Engineer: An aspartate sits in a loop of our target, a winged helix-turn-helix domain-containing protein from Planctomycetota, facing a nanobody.

The target sequence is: MATATLENELDTIGYTAGMIWHFLGDNGPTTMTQLVKAIDAPRDKVMQGVGWLAREGKICYEEGSRSKTIRLV

The starting nanobody is: QVQLQESGGGLVQAGDSLRLSCAASGRAFSDYNMGWFRQAPGKEREFVAGINARDDSTHYADFVKGRFTISRDNVKNTVYLQMNSLKPEDTAVYYCAATKSGLKISTEEYIAYWGQGTQVTVSS

How do they meet?

Analyst: Structures and binding changes here all come from computation, with nothing measured at the bench. Numbering runs sequentially along each chain, without an antibody scheme. That aspartate, Asp40, hydrogen-bonds to the binder's Asn33 in CDR1, Asn52 in CDR2 and Gly102 in CDR3. CDR3 also reaches the target's helical residues Phe23, Asp26 and Lys37. Each mutant is compared with the template, the best design so far.

Engineer: True or false: L103V would boost affinity for the target.

Analyst: True, predicted affinity goes up, and this becomes the template. In CDR3, valine rests against the target's Phe23 just as leucine does. Elsewhere, binder Arg54 gains a hydrogen bond to target Tyr15, while binder Thr107 stops packing on target Lys37. The shorter side chain may let the binder settle differently.

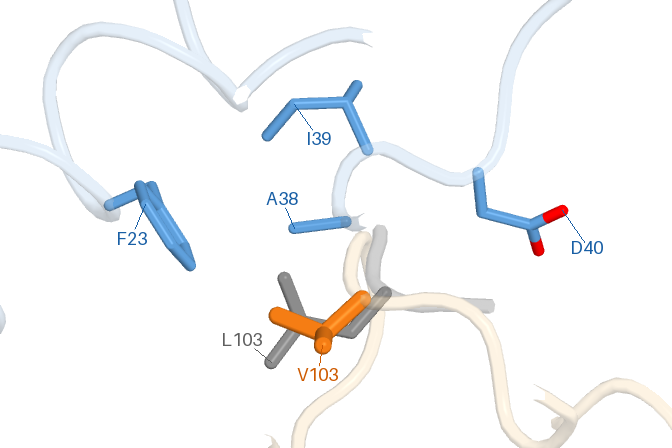
L103V near target Phe23 and Ala38, with the old side chain gray, the new one orange and target residues blue. Dashes in these pictures mark polar contacts in a single prediction; the text counts only contacts that most of the models share.

Engineer: Judge K104R: does binding drop?

Analyst: No, it holds about steady in the prediction, so the template stays. Lys104 in CDR3 hydrogen-bonds to the target backbone at Val36. Arginine's broader guanidinium group also reaches the backbone of Ile39 and Ala41, but the extra bonds bring no clear gain.

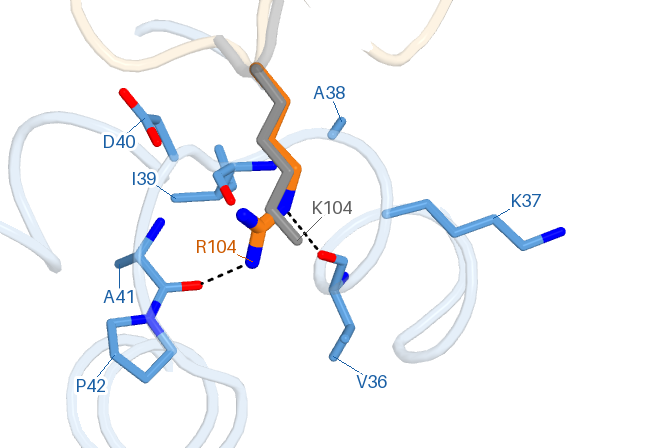
K104R beside the target stretch from Val36 to Pro42.

Engineer: How would you characterise the impact of K100E on the bound state?

Analyst: The modelled bound state is destabilised. Lys100 in CDR3 forms a salt bridge with the target's Asp26. Glutamate puts a negative charge beside that aspartate, probably turning attraction into repulsion.

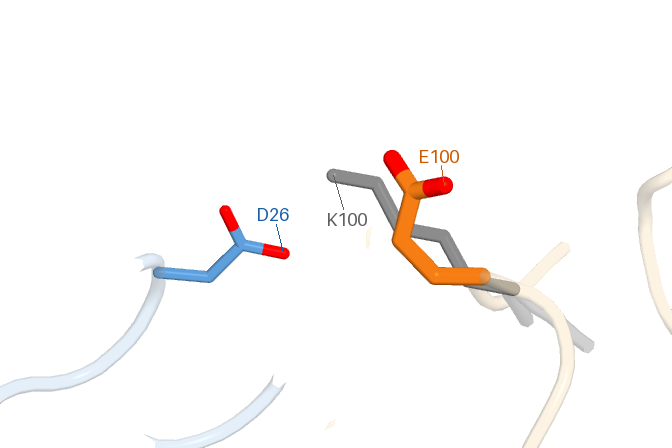
K100E next to target Asp26.

Engineer: Is N33L an upgrade?

Analyst: No, a large predicted downgrade, with no reliable bound arrangement. Binder Asn33 only grazes the target's Asp40 in this template, so lost contacts explain little. A greasy leucine may be a poor neighbour for that carboxylate.

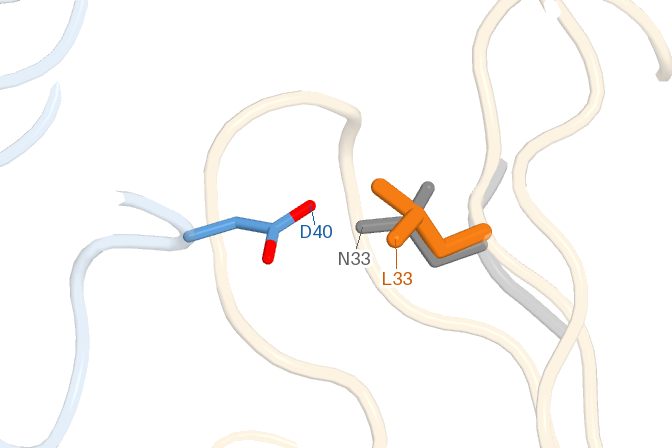
N33L next to target Asp40.

Engineer: Is binding preserved with G102R?

Analyst: No, it's predicted to be reduced. Arginine keeps the glycine's backbone hydrogen bond with target Asp40, lies against Met19, His22 and Phe23, and forms a salt bridge with Asp26. However, binder Lys100 loses its own bridge to Asp26, and binder Arg54 its bond to Tyr15. The two positive side chains may be competing for one aspartate.

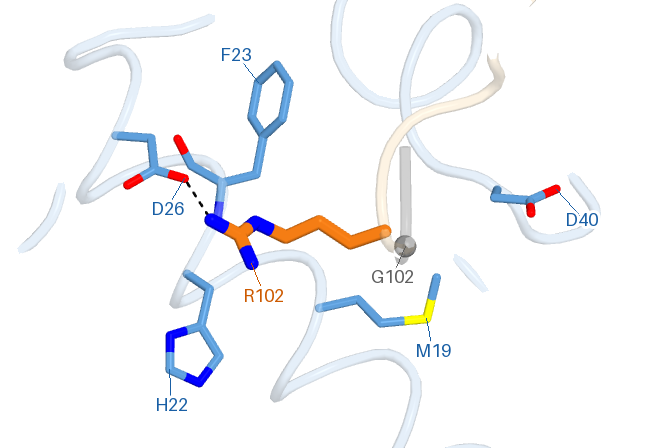
G102R among target Met19, His22, Phe23, Asp26 and Asp40.

Engineer: True or false: G102Y would raise affinity.

Analyst: False; computed affinity stays about level, and glycine remains. Tyrosine covers the same target residues as arginine, keeps the backbone bond and hydrogen-bonds to Asp26 without displacing binder Lys100. There seems to be room for an uncharged ring, though filling it brings no evident benefit.

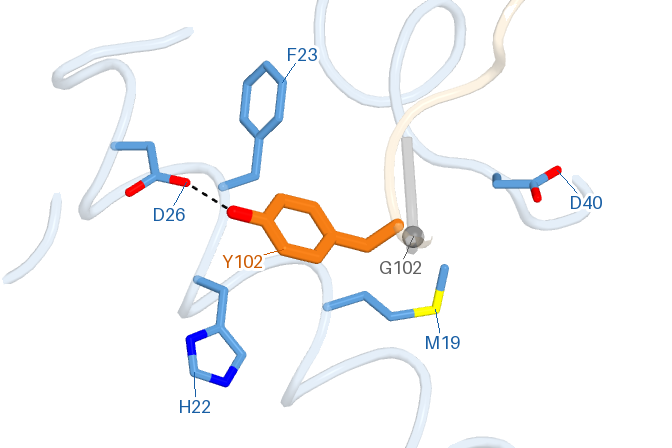
G102Y among target Met19, His22, Phe23, Asp26 and Asp40.

Engineer: Judge S101K/K104L: does binding drop?

Analyst: Yes, predicted binding drops sharply, and the binder finds no convincing placement. Ser101 in CDR3 only brushes the target's Tyr15, and lysine adds bulk and charge there. Leucine at 104 cannot make the side-chain bond to the backbone of target Val36. Either replacement could be responsible.

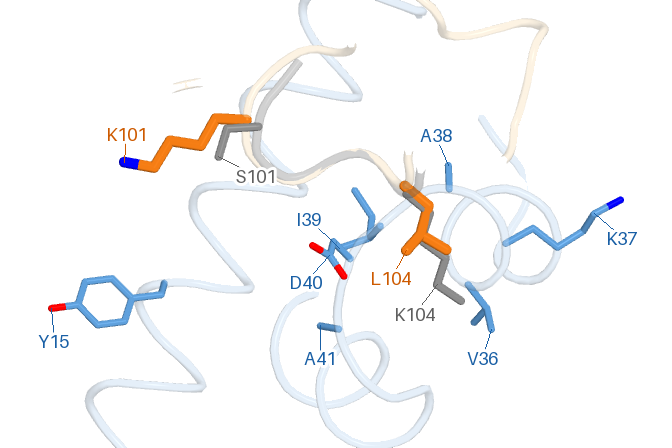
S101K/K104L with target Tyr15 and Val36 through Ala41.

Engineer: What does K100R/V103L do to the bound state?

Analyst: It is strongly destabilised in the model, leaving no trustworthy complex. The template pairs Lys100 with target Asp26 and Val103 with target Phe23. Leucine simply restores the starting residue, which does allow docking, so I suspect the arginine or the combination. Keeping a positive charge at 100 is no guarantee.

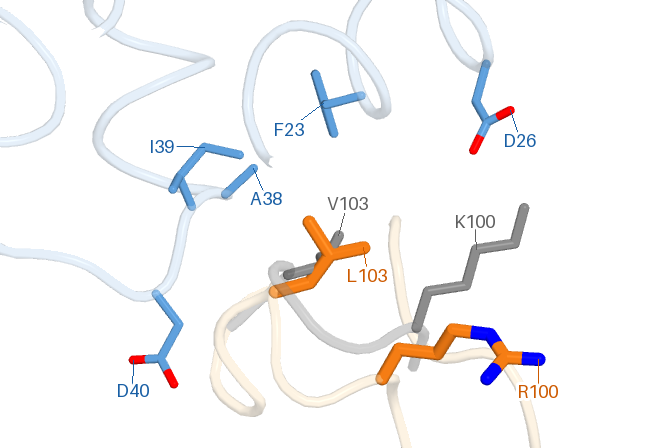
K100R/V103L with target Phe23 and Asp26.

Engineer: Is N52R/V103Y an upgrade?

Analyst: Yes, a predicted upgrade, and the new template. Arg52 trades asparagine's hydrogen bond to the target's Asp40 for a salt bridge and packing. Tyr103 keeps the contact with target Phe23, and its hydroxyl can reach polar groups that valine cannot, bonding to Asp26 and Asn27. Binder Asn33 also regains its bond to Asp40. Both replacements look complementary, but their shares cannot be separated.

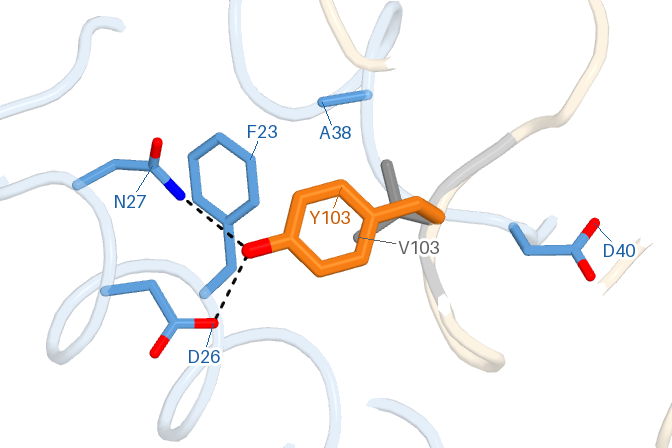
The V103Y replacement with target Phe23, Asp26 and Asn27.

Engineer: Does T99V/K104R preserve binding?

Analyst: It's preserved and improved, by prediction, so both replacements join the template. Neither threonine nor valine at CDR3 position 99 keeps any lasting contact with the target. Arg104 extends lysine's hydrogen bonding to the backbone of target Lys37, Ile39 and Ala41. Where a helix ends, exposed carbonyls suit such a positive donor. Yet K104R alone is neutral in the earlier template, so the gain could involve Val99 shaping the loop, or the changed surroundings.

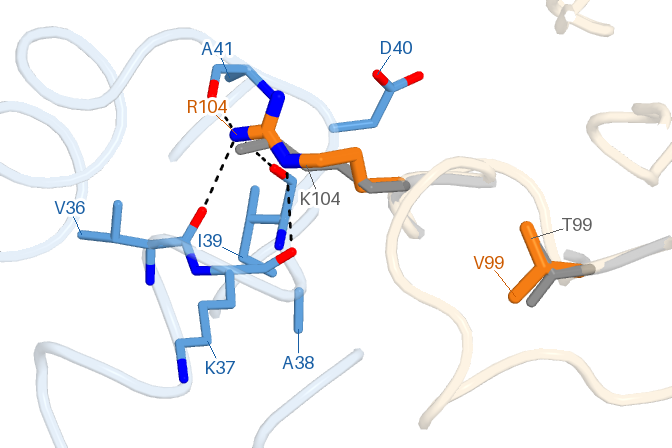
T99V/K104R with target Val36 through Ala41.

Engineer: True or false: N33W/R52Y would strengthen binding.

Analyst: False; expected affinity falls steeply, with no dependable docking. In the template, Asn33 hydrogen-bonds to the target's Asp40 and Arg52 pairs with its charge. The mutant removes that charge pairing and puts large rings in both places, which may crowd the aspartate.

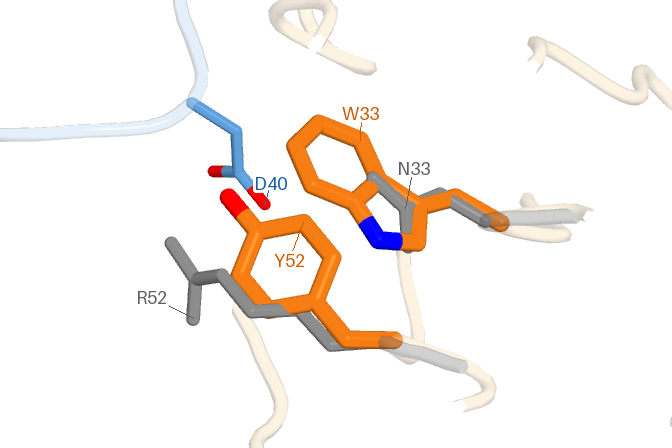
N33W/R52Y laid onto the template's pose, near target Asp40.

Engineer: Judge R54L/Y110R: does binding fall?

Analyst: Yes, it falls a long way in the prediction, and the binder's position becomes uncertain. Arg54 in CDR2 leans on the target's Tyr15, while Tyr110 in CDR3 covers the target's Phe23 and Ala38. Leucine shortens the first side chain, and arginine brings charge to a nonpolar patch. The pair doesn't reveal which matters more.

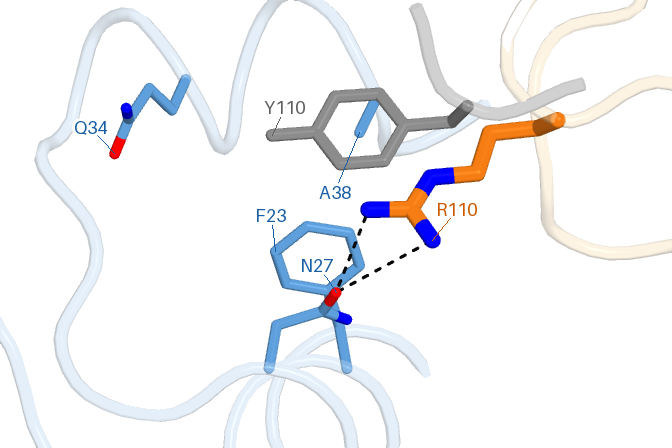
The Y110R replacement near target Phe23, Asn27, Gln34 and Ala38.

Engineer: How would you describe the effect of G102Y/Y103T on the bound state?

Analyst: It's predicted to be destabilised. Tyr102 again lies along target Met19, His22 and Phe23 and bonds to Asp26. Thr103 touches only Ala38, giving up tyrosine's contacts with Phe23, Asp26 and Asn27. Since G102Y alone is neutral in an earlier template, the loss at 103 is the likelier cause. A ring next door apparently cannot stand in for it.

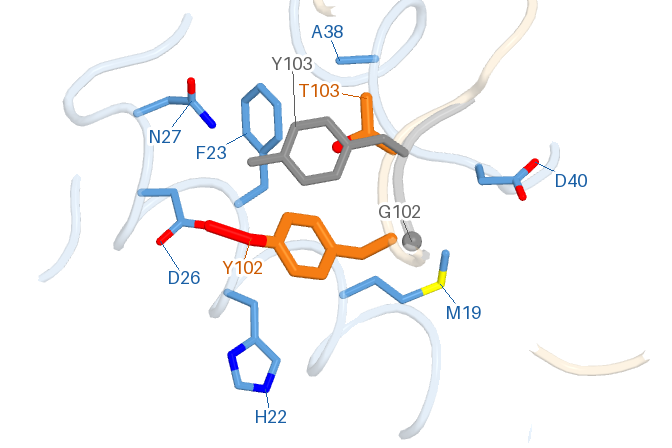
G102Y/Y103T with target Met19, His22, Phe23, Asp26, Asn27 and Ala38.

Engineer: Is Y103F/R104K an upgrade?

Analyst: No, a major downgrade as modelled. Phe103 packs against target Phe23 and Ile39 but lacks the hydroxyl for Asp26 and Asn27. Lys104 keeps the bonds to target Val36 and Ala38 but loses those to Lys37, Ile39 and Ala41. Binder Asn33 also lets go of Asp40, and binder Lys100 of Asp26. Together, these conservative replacements seem to loosen a wider polar network.

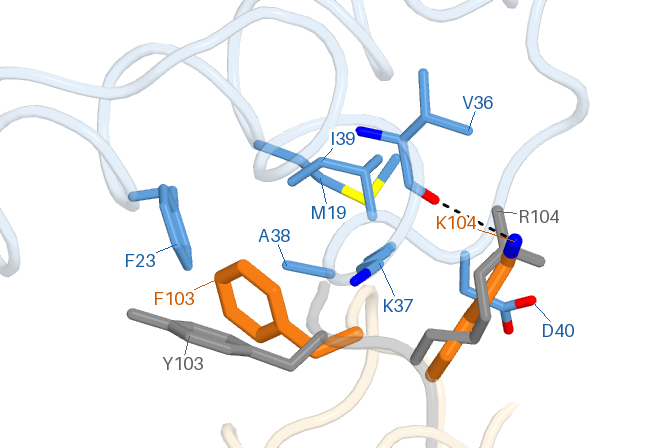
Y103F/R104K with target Phe23 and Val36 through Asp40.

Engineer: Is binding preserved with R52F/Y110R?

Analyst: No, predicted binding is greatly reduced, and no credible complex emerges. Phenylalanine cannot reproduce Arg52's salt bridge with target Asp40, and arginine again replaces the ring lying on target Phe23 and Ala38. Both mutants containing Y110R fare badly, but each carries another replacement.

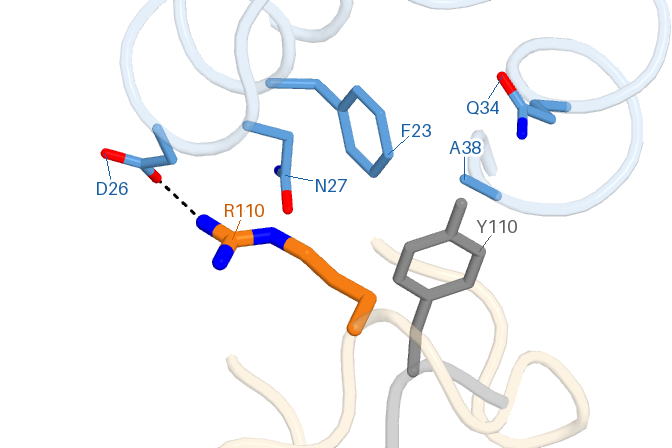
The Y110R replacement with target Phe23, Asp26, Asn27, Gln34 and Ala38.

Engineer: True or false: R104I/Y110L would boost affinity.

Analyst: False; computed affinity plunges, again without a well-defined bound position. Isoleucine has no side-chain donors for the target backbone that Arg104 grips. Leucine at 110 stays hydrophobic but offers target Phe23 and Ala38 no flat ring. Either loss could contribute.

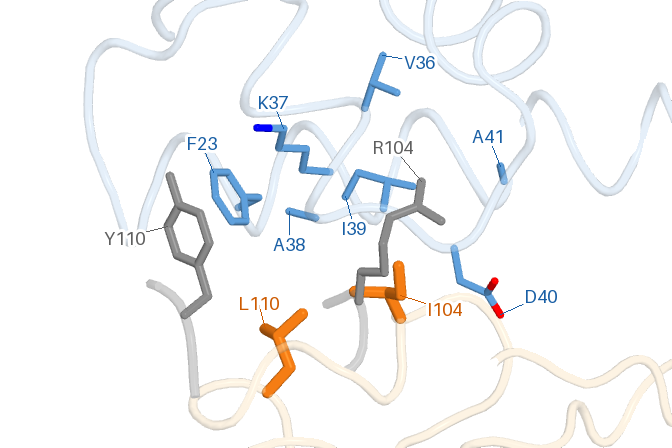
R104I/Y110L with target Phe23 and Val36 through Ala41.

Engineer: Judge Y103L: does binding drop?

Analyst: Yes, predicted binding drops. Leucine packs against target Phe23 and Ala38, but tyrosine's hydrogen bonds to Asp26 and Asn27 disappear, as does binder Asn33's bond to Asp40. This single replacement shows that Tyr103 contributes in its own right, probably by combining packing with polar reach.

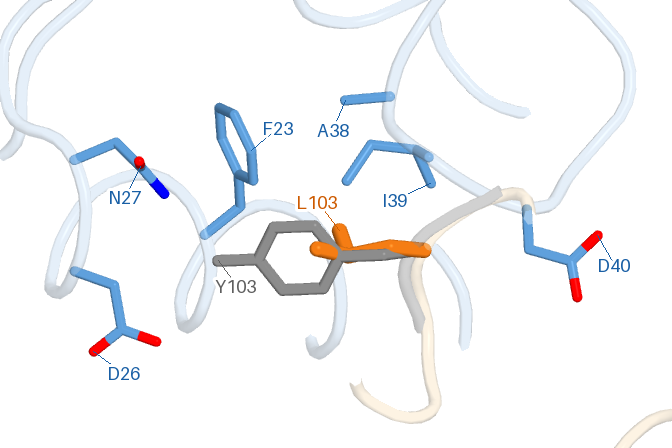
Y103L with target Phe23, Asp26, Asn27 and Ala38.

Engineer: Which design comes out best overall?

Analyst: The one carrying N52R/T99V/L103Y/K104R. It is predicted to bind far better than the start, with moderate confidence in the modelled interface.

Its sequence is: QVQLQESGGGLVQAGDSLRLSCAASGRAFSDYNMGWFRQAPGKEREFVAGIRARDDSTHYADFVKGRFTISRDNVKNTVYLQMNSLKPEDTAVYYCAAVKSGYRISTEEYIAYWGQGTQVTVSS

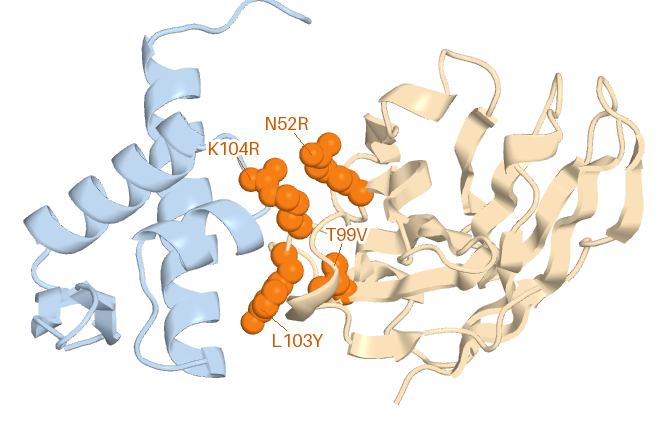
The final complex, target pale blue and binder pale orange, with side chains that differ from the start as orange spheres.

Engineer: So what does this target want from a binder?

Analyst: The predictions favor surrounding the target's Asp40 with polar partners: a small asparagine at binder position 33, arginine at 52 and the backbone of 102, where glycine suffices. They favor lysine at 100 for target Asp26, and tyrosine at 103 to cover Phe23 while bonding to Asp26 and Asn27. Position 104 suits a long positive donor, best arginine in the final setting, for the target backbone from Val36 to Ala41. Binder Tyr110 over Phe23 and Ala38, and Arg54 against Tyr15, look worth keeping, although that evidence comes only from paired replacements.

They disfavor a negative charge at binder position 100, arginine at 102 and leucine at 33. Less certainly, they disfavor arginine at 100, rings at 33 and 52, and hydrophobic side chains at 104. Added contacts alone do not ensure better predicted binding, especially when they displace existing ones.